# A nanobody against the strand site of glutamate racemase

A tyrosine on a β-strand is the landmark of this site on glutamate racemase from Bacillota, the enzyme that supplies D-glutamate for the bacterial cell wall. The binder was a 125-residue nanobody. Nothing here was measured: every structure was predicted, and every outcome came from comparing computed interfaces.

Target sequence: MIGIIAGTPVDTAFGVDLVKRVTDNYISAAISQNPEEQTVFQVLPEVDKKAHLTAVLKDFKAKGVTQVLVYCNSLSSSVDFDELSDALSLEILTPLHFYRDLAMSYQTMGLLAANAQGSAGIERVITWKNPHSRVHAVSSLDWVEAIENKAPAEQIVASMGLKDTIQLFEALGVEAVVFGCTHFPYFLEAYQKETSLPCLSADDYFLDSLKTKI

Starting nanobody: QVQLVESGGGSVQAGGSLRLSCAASGYTVSDYNFGWFRQAPGKEREGVAALDTGGGYTYYADSVKGRFTVSLDNAKNTVYLQMNSLKPEDTALYYCAAIPVLYVGGLQPGAYDYWGQGTQVTVSA

Predicted complex (target, then binder):
Amino acid sequence: MIGIIAGTPVDTAFGVDLVKRVTDNYISAAISQNPEEQTVFQVLPEVDKKAHLTAVLKDFKAKGVTQVLVYCNSLSSSVDFDELSDALSLEILTPLHFYRDLAMSYQTMGLLAANAQGSAGIERVITWKNPHSRVHAVSSLDWVEAIENKAPAEQIVASMGLKDTIQLFEALGVEAVVFGCTHFPYFLEAYQKETSLPCLSADDYFLDSLKTKI
Amino acid sequence: QVQLVESGGGSVQAGGSLRLSCAASGYTVSDYNFGWFRQAPGKEREGVAALDTGGGYTYYADSVKGRFTVSLDNAKNTVYLQMNSLKPEDTALYYCAAIPVLYVGGLQPGAYDYWGQGTQVTVSA
Repeated sequence: MIGIIAGTPVDTAFGVDLVKRVTDNYISAAISQNPEEQTVFQVLPEVDKKAHLTAVLKDFKAKGVTQVLVYCNSLSSSVDFDELSDALSLEILTPLHFYRDLAMSYQTMGLLAANAQGSAGIERVITWKNPHSRVHAVSSLDWVEAIENKAPAEQIVASMGLKDTIQLFEALGVEAVVFGCTHFPYFLEAYQKETSLPCLSADDYFLDSLKTKI
Repeated sequence: QVQLVESGGGSVQAGGSLRLSCAASGYTVSDYNFGWFRQAPGKEREGVAALDTGGGYTYYADSVKGRFTVSLDNAKNTVYLQMNSLKPEDTALYYCAAIPVLYVGGLQPGAYDYWGQGTQVTVSA
């Protein structure tokens, strides 16, 4: 059984849609029921966040979960999930694992993120792994809000500054565009049509990792 | 403590309809997600339908899609399974199950914490 942990029900639904491509044997948990509760969770002391996440992971293990996907960038940087994986003897896959692998494949990256905290966490992971990396980040919470309101993906790319990010990244010599939010695959296809740069999200990395554990 | 009591089972001819009820006590239905499960003699318990009360999503097994509908009545604190166009292969003991709204278990029996005692549905040819 695969366990899915995300920040809100919307994030959780995206994670479930991804895991359903591999298996029907899953359970999910949303750590917060809305963005306001997620904000409160994010500002808790690390010991309290770790205690709550440990309780959820133990309950998953008791329900027969053997592999966990953390389908939220901000949640994946809130605690050390590699430490929890070792402590609980539970396989835990996060977006941060994807970003560490990217640091060895590309030197100069463009990054689309939801907010500055998210982009800083991703950049920190990349540059800690490879100090010669260059990450050029653009963030907007408005992109996340448009996706949650189900605006057409083509309209989001056309009208919310995403085409301008392509021009910026090309001018800066970016080798690939990294989608640093689990919402952003929603518009990835529309964005990719506007550039020859490789557009990368953690989704394919997760699918490959989940399939090799069968 | 959560308690679940199923009702509305019985015998019906093929093509008929039944509505199962799951009455919940000791909590508000909006604090939980629900699933309907069934077990025929000599078979494993299988998921039939589920309701994510937080998101309003419903889940159905392929064998019941278009025939069964899960619903919720907040005022009565009750979850329903409307079963139409019943077939002999639908004959089973039907269970209601619940899990805290934090979790979504879908059609996975092992995910659910609270279970009713079940209600028998018998569909004759």

Numbering is sequential along each chain and follows no antibody scheme. Each variant was compared with its parent, the best design up to that point.

The starting nanobody engaged the target through CDR3. Its Leu102 and Val104 paired backbone to backbone with target Ala30 and Ser28, respectively, while the intervening Tyr103 lay between the strand and a helix. Further along the loop, Gln108 met target Asp24 and Asn25, Ala111 rested against target Ile27, and Asp113 formed a salt bridge with target Lys63.

## 1. Ala111→Tyr

For the nanobody in complex with the target, Ala111→Tyr was predicted to reduce affinity sharply. The methyl group of this CDR3 alanine had rested against target Ile27, whereas the tyrosine variant could not be placed with confidence. A phenol ring probably needed more room than this spot offered.

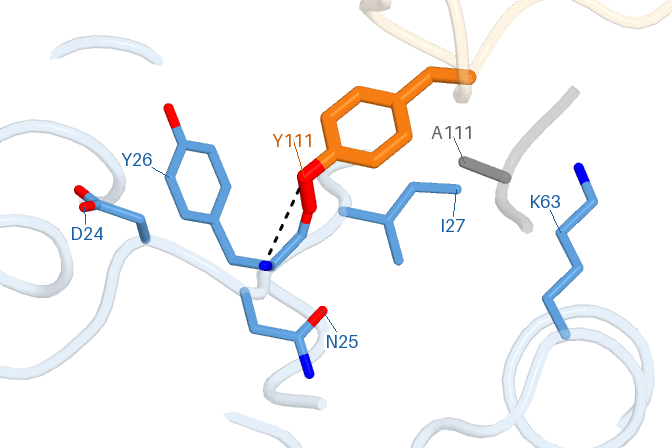
Ala111→Tyr, with the old side chain in gray, the new one in orange, and target residues including Ile27 and Lys63 in blue. Only one of the repeated predictions is pictured each time, with dashes for its possible hydrogen bonds; some don't hold up in repeat predictions, and the text doesn't count them.

## 2. Tyr103→His

The computed outcome of Tyr103→His was a less stable complex. In the parent, this CDR3 tyrosine lay against target Ile27, Ala29, Asp59 and Phe60 and hydrogen-bonded to the aspartate. The variant gave no reliable binding geometry. Being shorter and more polar, histidine may have been unable to cover the hydrophobic patch while reaching the carboxylate.

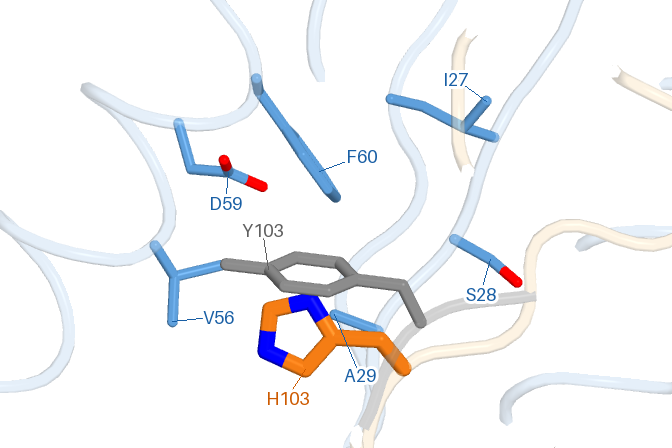
Tyr103→His among target Ile27, Ala29, Asp59 and Phe60.

## 3. Leu102→His

The model indicated that Leu102→His weakened the interface. Leucine at this CDR3 position had touched target Ala29 while its main chain bonded to that of target Ala30. With histidine, the arrangement of the complex became uncertain. A rigid, polar ring may have sat poorly beside the paired backbones.

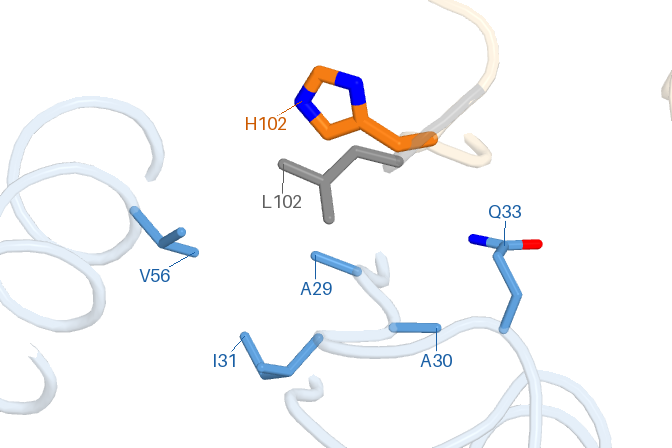
Leu102→His near target Ala29, Ala30 and Ile31.

## 4. Leu102→Val

Per the model, Leu102→Val probably impaired recognition of the target. Valine preserved the hydrophobic character of the leucine beside target Ala29 and Ala30, yet no dependable complex emerged. Hydrophobicity alone therefore seemed insufficient, and valine's shorter reach or its branching next to the backbone may have been responsible.

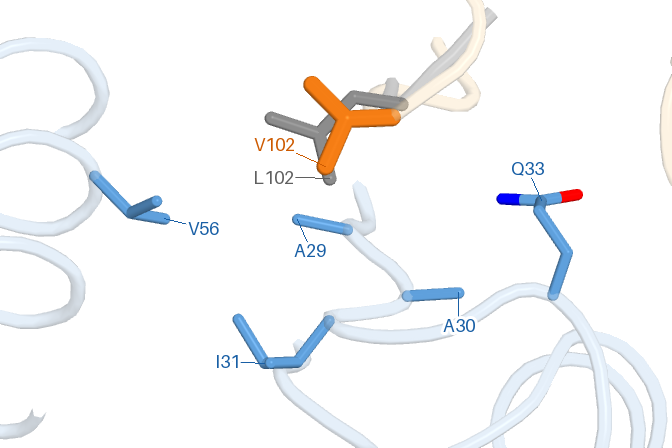
Leu102→Val beside target Ala29, Ala30 and Val56.

## 5. Val104→Leu

Val104→Leu was predicted to be a strongly affinity-reducing substitution. The parent's valine, in CDR3, engaged target Ser28 through main-chain hydrogen bonding, and the leucine variant had no well-defined placement. Leucine offers the same backbone groups, so its larger nonpolar side chain may have disturbed the pairing indirectly.

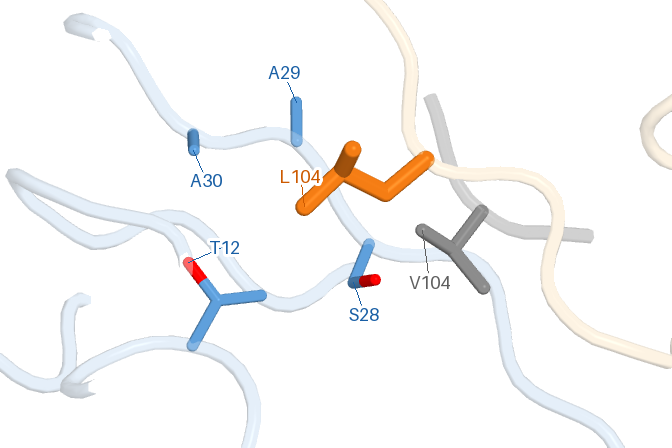
Val104→Leu with target Thr12, Ser28, Ala29 and Ala30.

## 6. Tyr59→Trp

The predicted effect of Tyr59→Trp was to destabilize the complex. Binder Tyr59, in CDR2, only grazed target Tyr26. A larger ring could in principle have extended that contact, but the model did not settle on a convincing orientation. So faint an original contact did little to explain the loss.

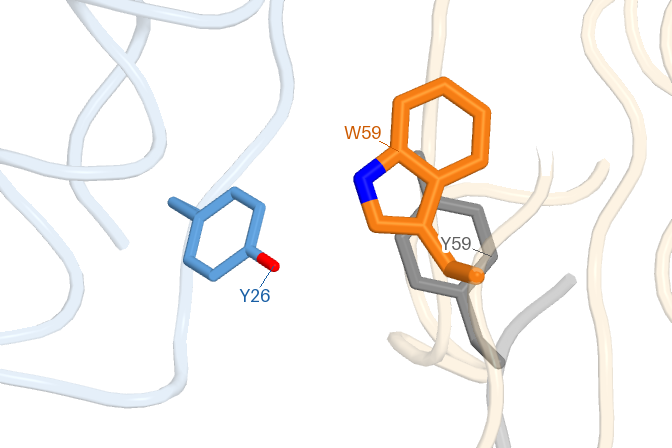
Binder Tyr59→Trp next to target Tyr26.

## 7. Ala111→Glu

According to the model, Ala111→Glu made the interface weaker. It put a longer, charged side chain where alanine had met target Ile27, and no trustworthy contacts could be assigned to it. Together with the tyrosine result, this suggested a close-fitting spot suited to a small residue.

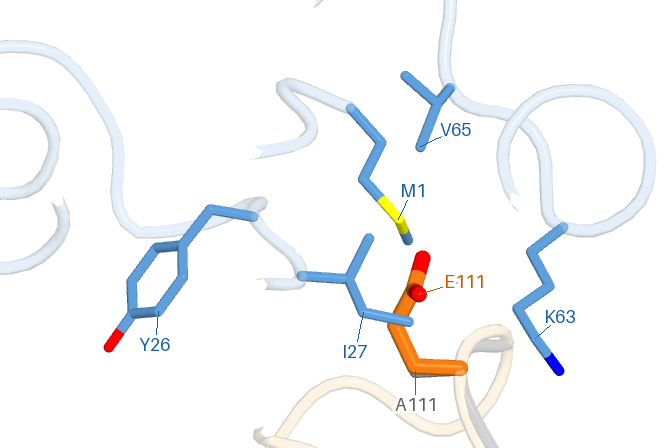
Ala111→Glu laid onto the parent's pose, with target Met1, Ile27, Lys63 and Val65.

## 8. Tyr59→Leu

In the prediction, Tyr59→Leu probably made recognition of the target poorer. The aromatic ring that had brushed target Tyr26 was gone, and the variant's position on the target was unresolved. Since both tryptophan and leucine fell short, the binder's tyrosine may have helped support its own loops, although the contacts did not establish this.

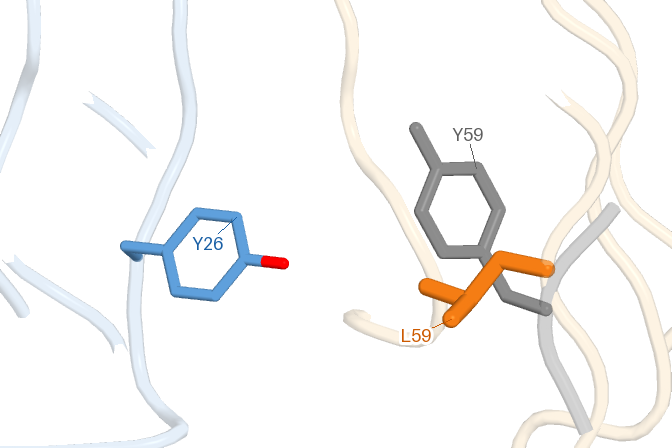
Binder Tyr59→Leu alongside target Tyr26.

## 9. Val104→Ile

For the bound nanobody, Val104→Ile was computed to lower affinity. Isoleucine kept valine's β-branching and added just a methylene, but the pairing with target Ser28 could no longer be modelled reliably. The penalty was smaller than with leucine, and both results argued against extra hydrocarbon bulk here.

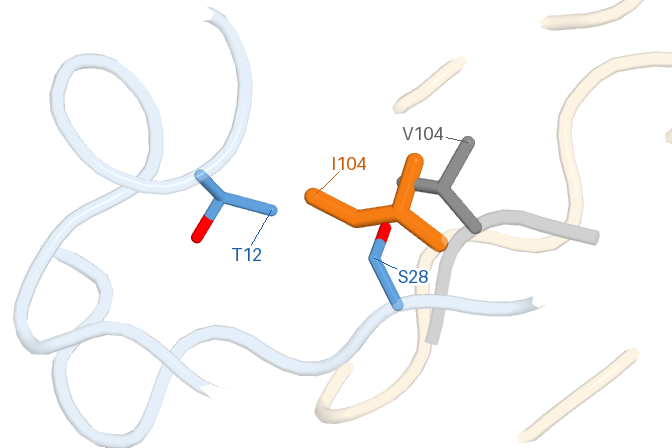
Val104→Ile near target Thr12 and Ser28.

## 10. Gly110→Tyr

The modelled outcome of Gly110→Tyr was a destabilized complex, leaving the starting nanobody as the parent. This CDR3 glycine made only glancing contact with target Lys63, and the variant lacked a credible bound arrangement. Tyrosine may have crowded the surface or restricted a loop conformation that glycine allowed.

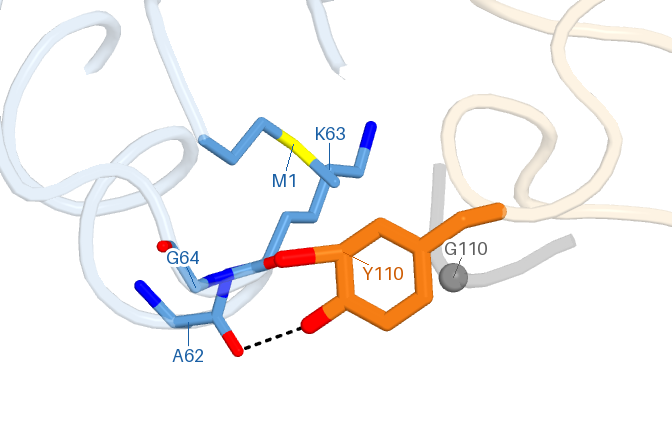
Gly110→Tyr with target Met1, Ala62, Lys63 and Gly64.

## 11. Leu102→Met

The model indicated that Leu102→Met strengthened the interface, and the substitution was carried forward. Methionine retained the main-chain bond with target Ala30 but lost leucine's packing against target Ala29, so the contacts did not explain the gain. Its flexible, unbranched chain may have accommodated the backbone pairing more easily than leucine, valine or histidine.

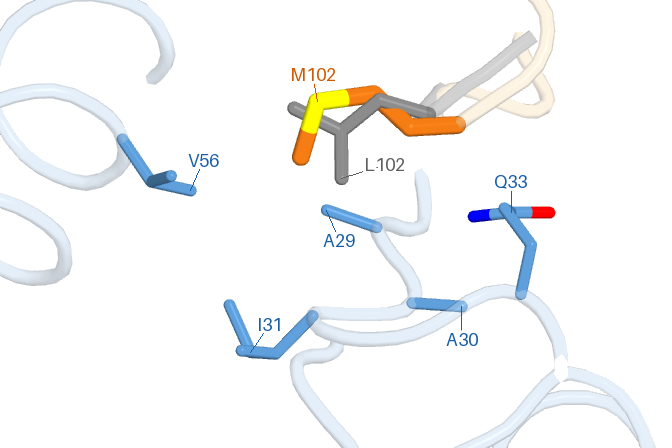
Leu102→Met beside target Ala29, Ala30, Ile31 and Gln33.

## 12. Gln108→Thr

Per the model, Gln108→Thr probably enhanced recognition of the target, and it joined Met102 in the parent. Glutamine at this CDR3 position had hydrogen-bonded to the backbone of target Asp24 and leaned against target Asn25. Threonine preserved those interactions and also bonded to the backbone of target Tyr26. Either the added bond or the more compact side chain could have accounted for the benefit.

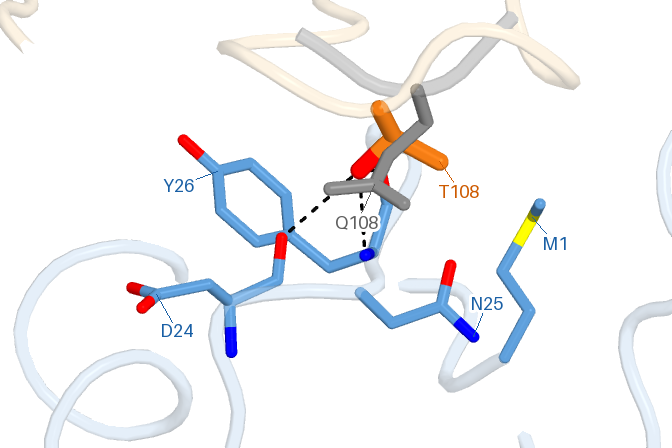
Gln108→Thr near target Asp24, Asn25 and Tyr26.

## 13. Val104→Glu

In the complex, Val104→Glu was predicted to be an affinity-enhancing substitution, and this variant became the parent. Glutamate kept valine's main-chain pairing with target Ser28 and gained further hydrogen bonding from its backbone to that serine. Its side chain also lay against target Tyr26 and hydrogen-bonded to it. Given the leucine and isoleucine results, these hydroxyl-bearing surroundings appeared to suit a polar residue.

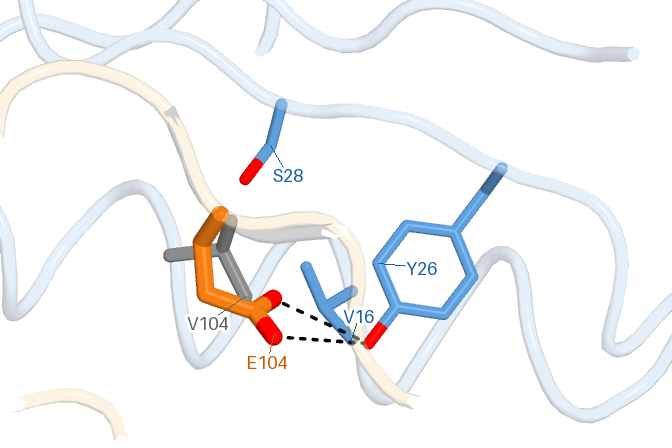
Val104→Glu with target Val16, Tyr26 and Ser28.

## 14. Thr108→Lys

The computed result of Thr108→Lys was a severely destabilized complex, so threonine stayed. It had nestled against target Asn25 while bonding to the backbone on either side, whereas the lysine variant could not be positioned reliably. Glutamine had been accommodated here, which suggested that lysine's greater length, its positive charge or both were at fault.

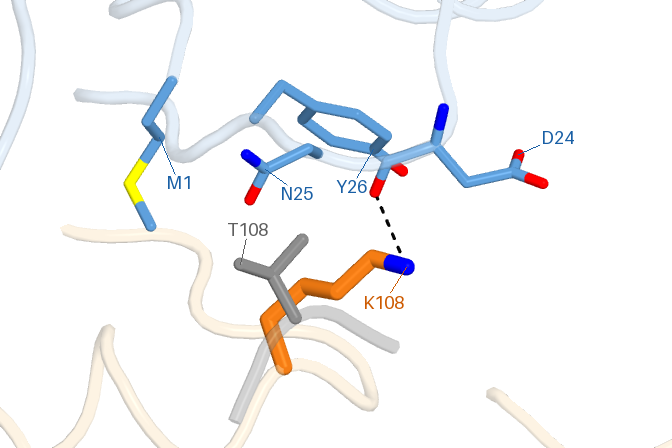
Thr108→Lys beside target Met1, Asp24, Asn25 and Tyr26.

## 15. Gly55→Tyr

According to the model, Gly55→Tyr left the interface about as strong as before, and it was not adopted. The CDR2 glycine had no persistent contact with the target, while tyrosine reached target Pro9 and Val10. This added packing brought no clear benefit, perhaps because it was peripheral or was offset by the cost of replacing a loop glycine.

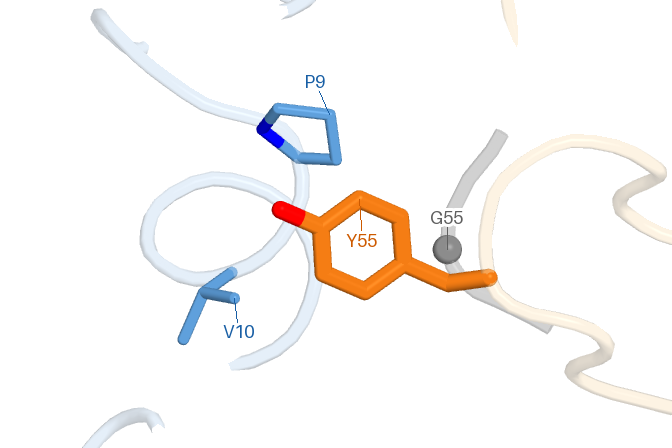
Gly55→Tyr next to target Pro9 and Val10.

## 16. Thr108→Ala

In the prediction, Thr108→Ala probably left recognition of the target intact, and the parent kept threonine. Alanine still touched target Asn25 but lost the hydrogen bonds to the backbone of target Asp24 and Tyr26. Those bonds thus appeared dispensable. Small size was the explanation that best fitted glutamine, threonine, lysine and alanine together.

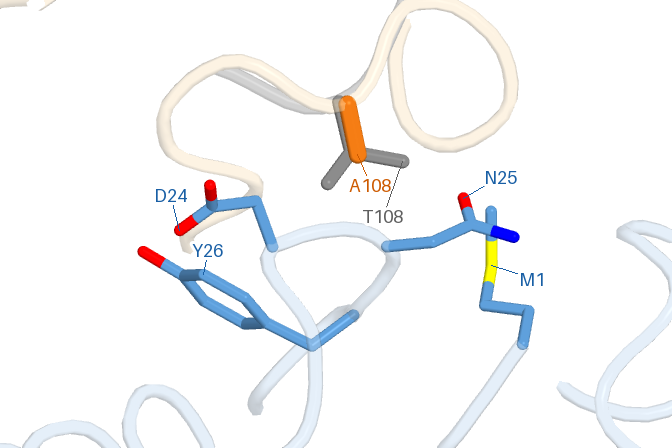
Thr108→Ala with target Asp24, Asn25 and Tyr26.

## 17. Gly106→Asn

For the nanobody on its target, Gly106→Asn was predicted to cause a large drop in affinity, and it was set aside. This CDR3 glycine had scarcely met target Tyr26, yet replacing it left the binding mode uncertain. Direct contact could hardly explain so large an effect. The loop may have needed glycine's backbone freedom, or had no space for a side chain.

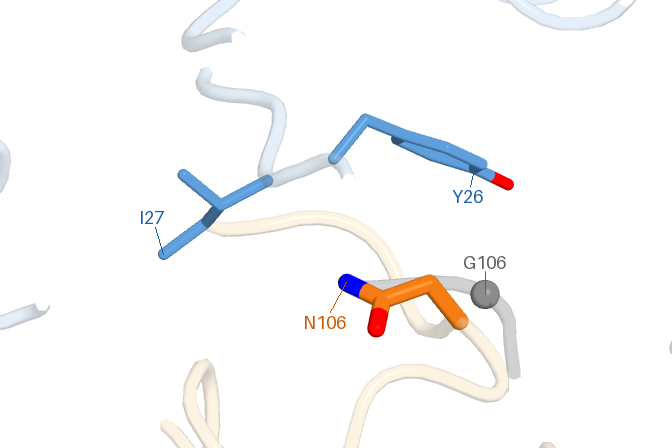
Gly106→Asn near target Tyr26 and Ile27.

## 18. Glu104→Asn

The modelled outcome of Glu104→Asn was a complex of essentially unchanged stability, and glutamate was retained. Asparagine gave up the packing and hydrogen bond with target Tyr26 but preserved the bonds from its backbone to target Ser28. Neither the negative charge nor the tyrosine contact therefore seemed essential. Polarity and fuller bonding to the serine, which both residues shared, more plausibly explained glutamate's advantage over valine.

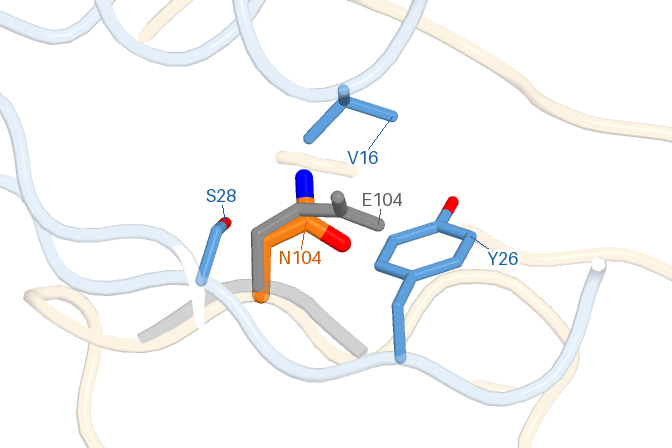
Glu104→Asn among target Val16, Tyr26 and Ser28.

## The resulting design

The best design overall carried Leu102→Met/Val104→Glu/Gln108→Thr. It was predicted to be far better than the starting nanobody, although confidence in its modelled interface was only moderate.

Final nanobody: QVQLVESGGGSVQAGGSLRLSCAASGYTVSDYNFGWFRQAPGKEREGVAALDTGGGYTYYADSVKGRFTVSLDNAKNTVYLQMNSLKPEDTALYYCAAIPVMYEGGLTPGAYDYWGQGTQVTVSA

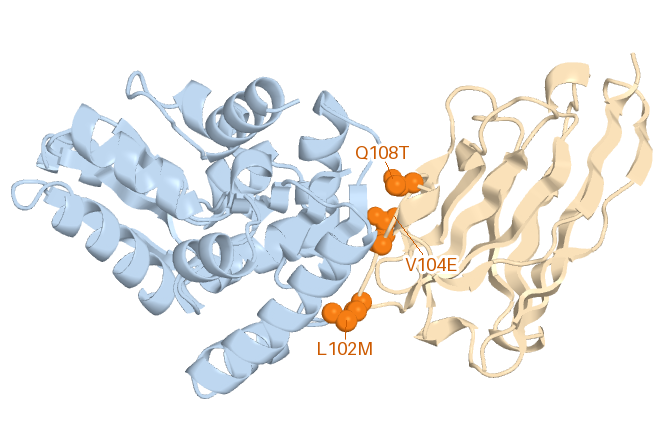
The whole final complex, with the target in pale blue, the binder in pale orange and the side chains of Leu102→Met/Val104→Glu/Gln108→Thr as orange spheres.

## What this target wants from a binder

The predictions favored a CDR3 lying along the target strand from Tyr26 to Ala30, with the backbones of binder positions 102 and 104 paired to target Ala30 and Ser28. Between them, binder Tyr103 covered target Ile27, Ala29 and Phe60 and hydrogen-bonded to target Asp59. Target Lys63 was held by the backbone of binder Ala111 and a salt bridge from binder Asp113, while Tyr57 in CDR2 rested on target Ala13. Binder positions 57 and 113 were never varied, so their importance remained untested.

Among the binder's side chains, the model preferred flexible methionine at 102, tyrosine at 103, a polar residue such as glutamate or asparagine at 104, and a compact one such as threonine or alanine at 108. It also favored keeping Ala111, Gly106, Gly110 and Tyr59.

The predictions argued against histidine at binder positions 102 and 103, valine at 102, larger aliphatic residues at 104, lysine at 108, and bulky or charged replacements at 111. Extra packing from position 55 made little difference, as did losing side-chain hydrogen bonds at 104 or 108. Taken together, the computed results appeared to favor side chains that let the CDR3 backbone sit closely against the target strand.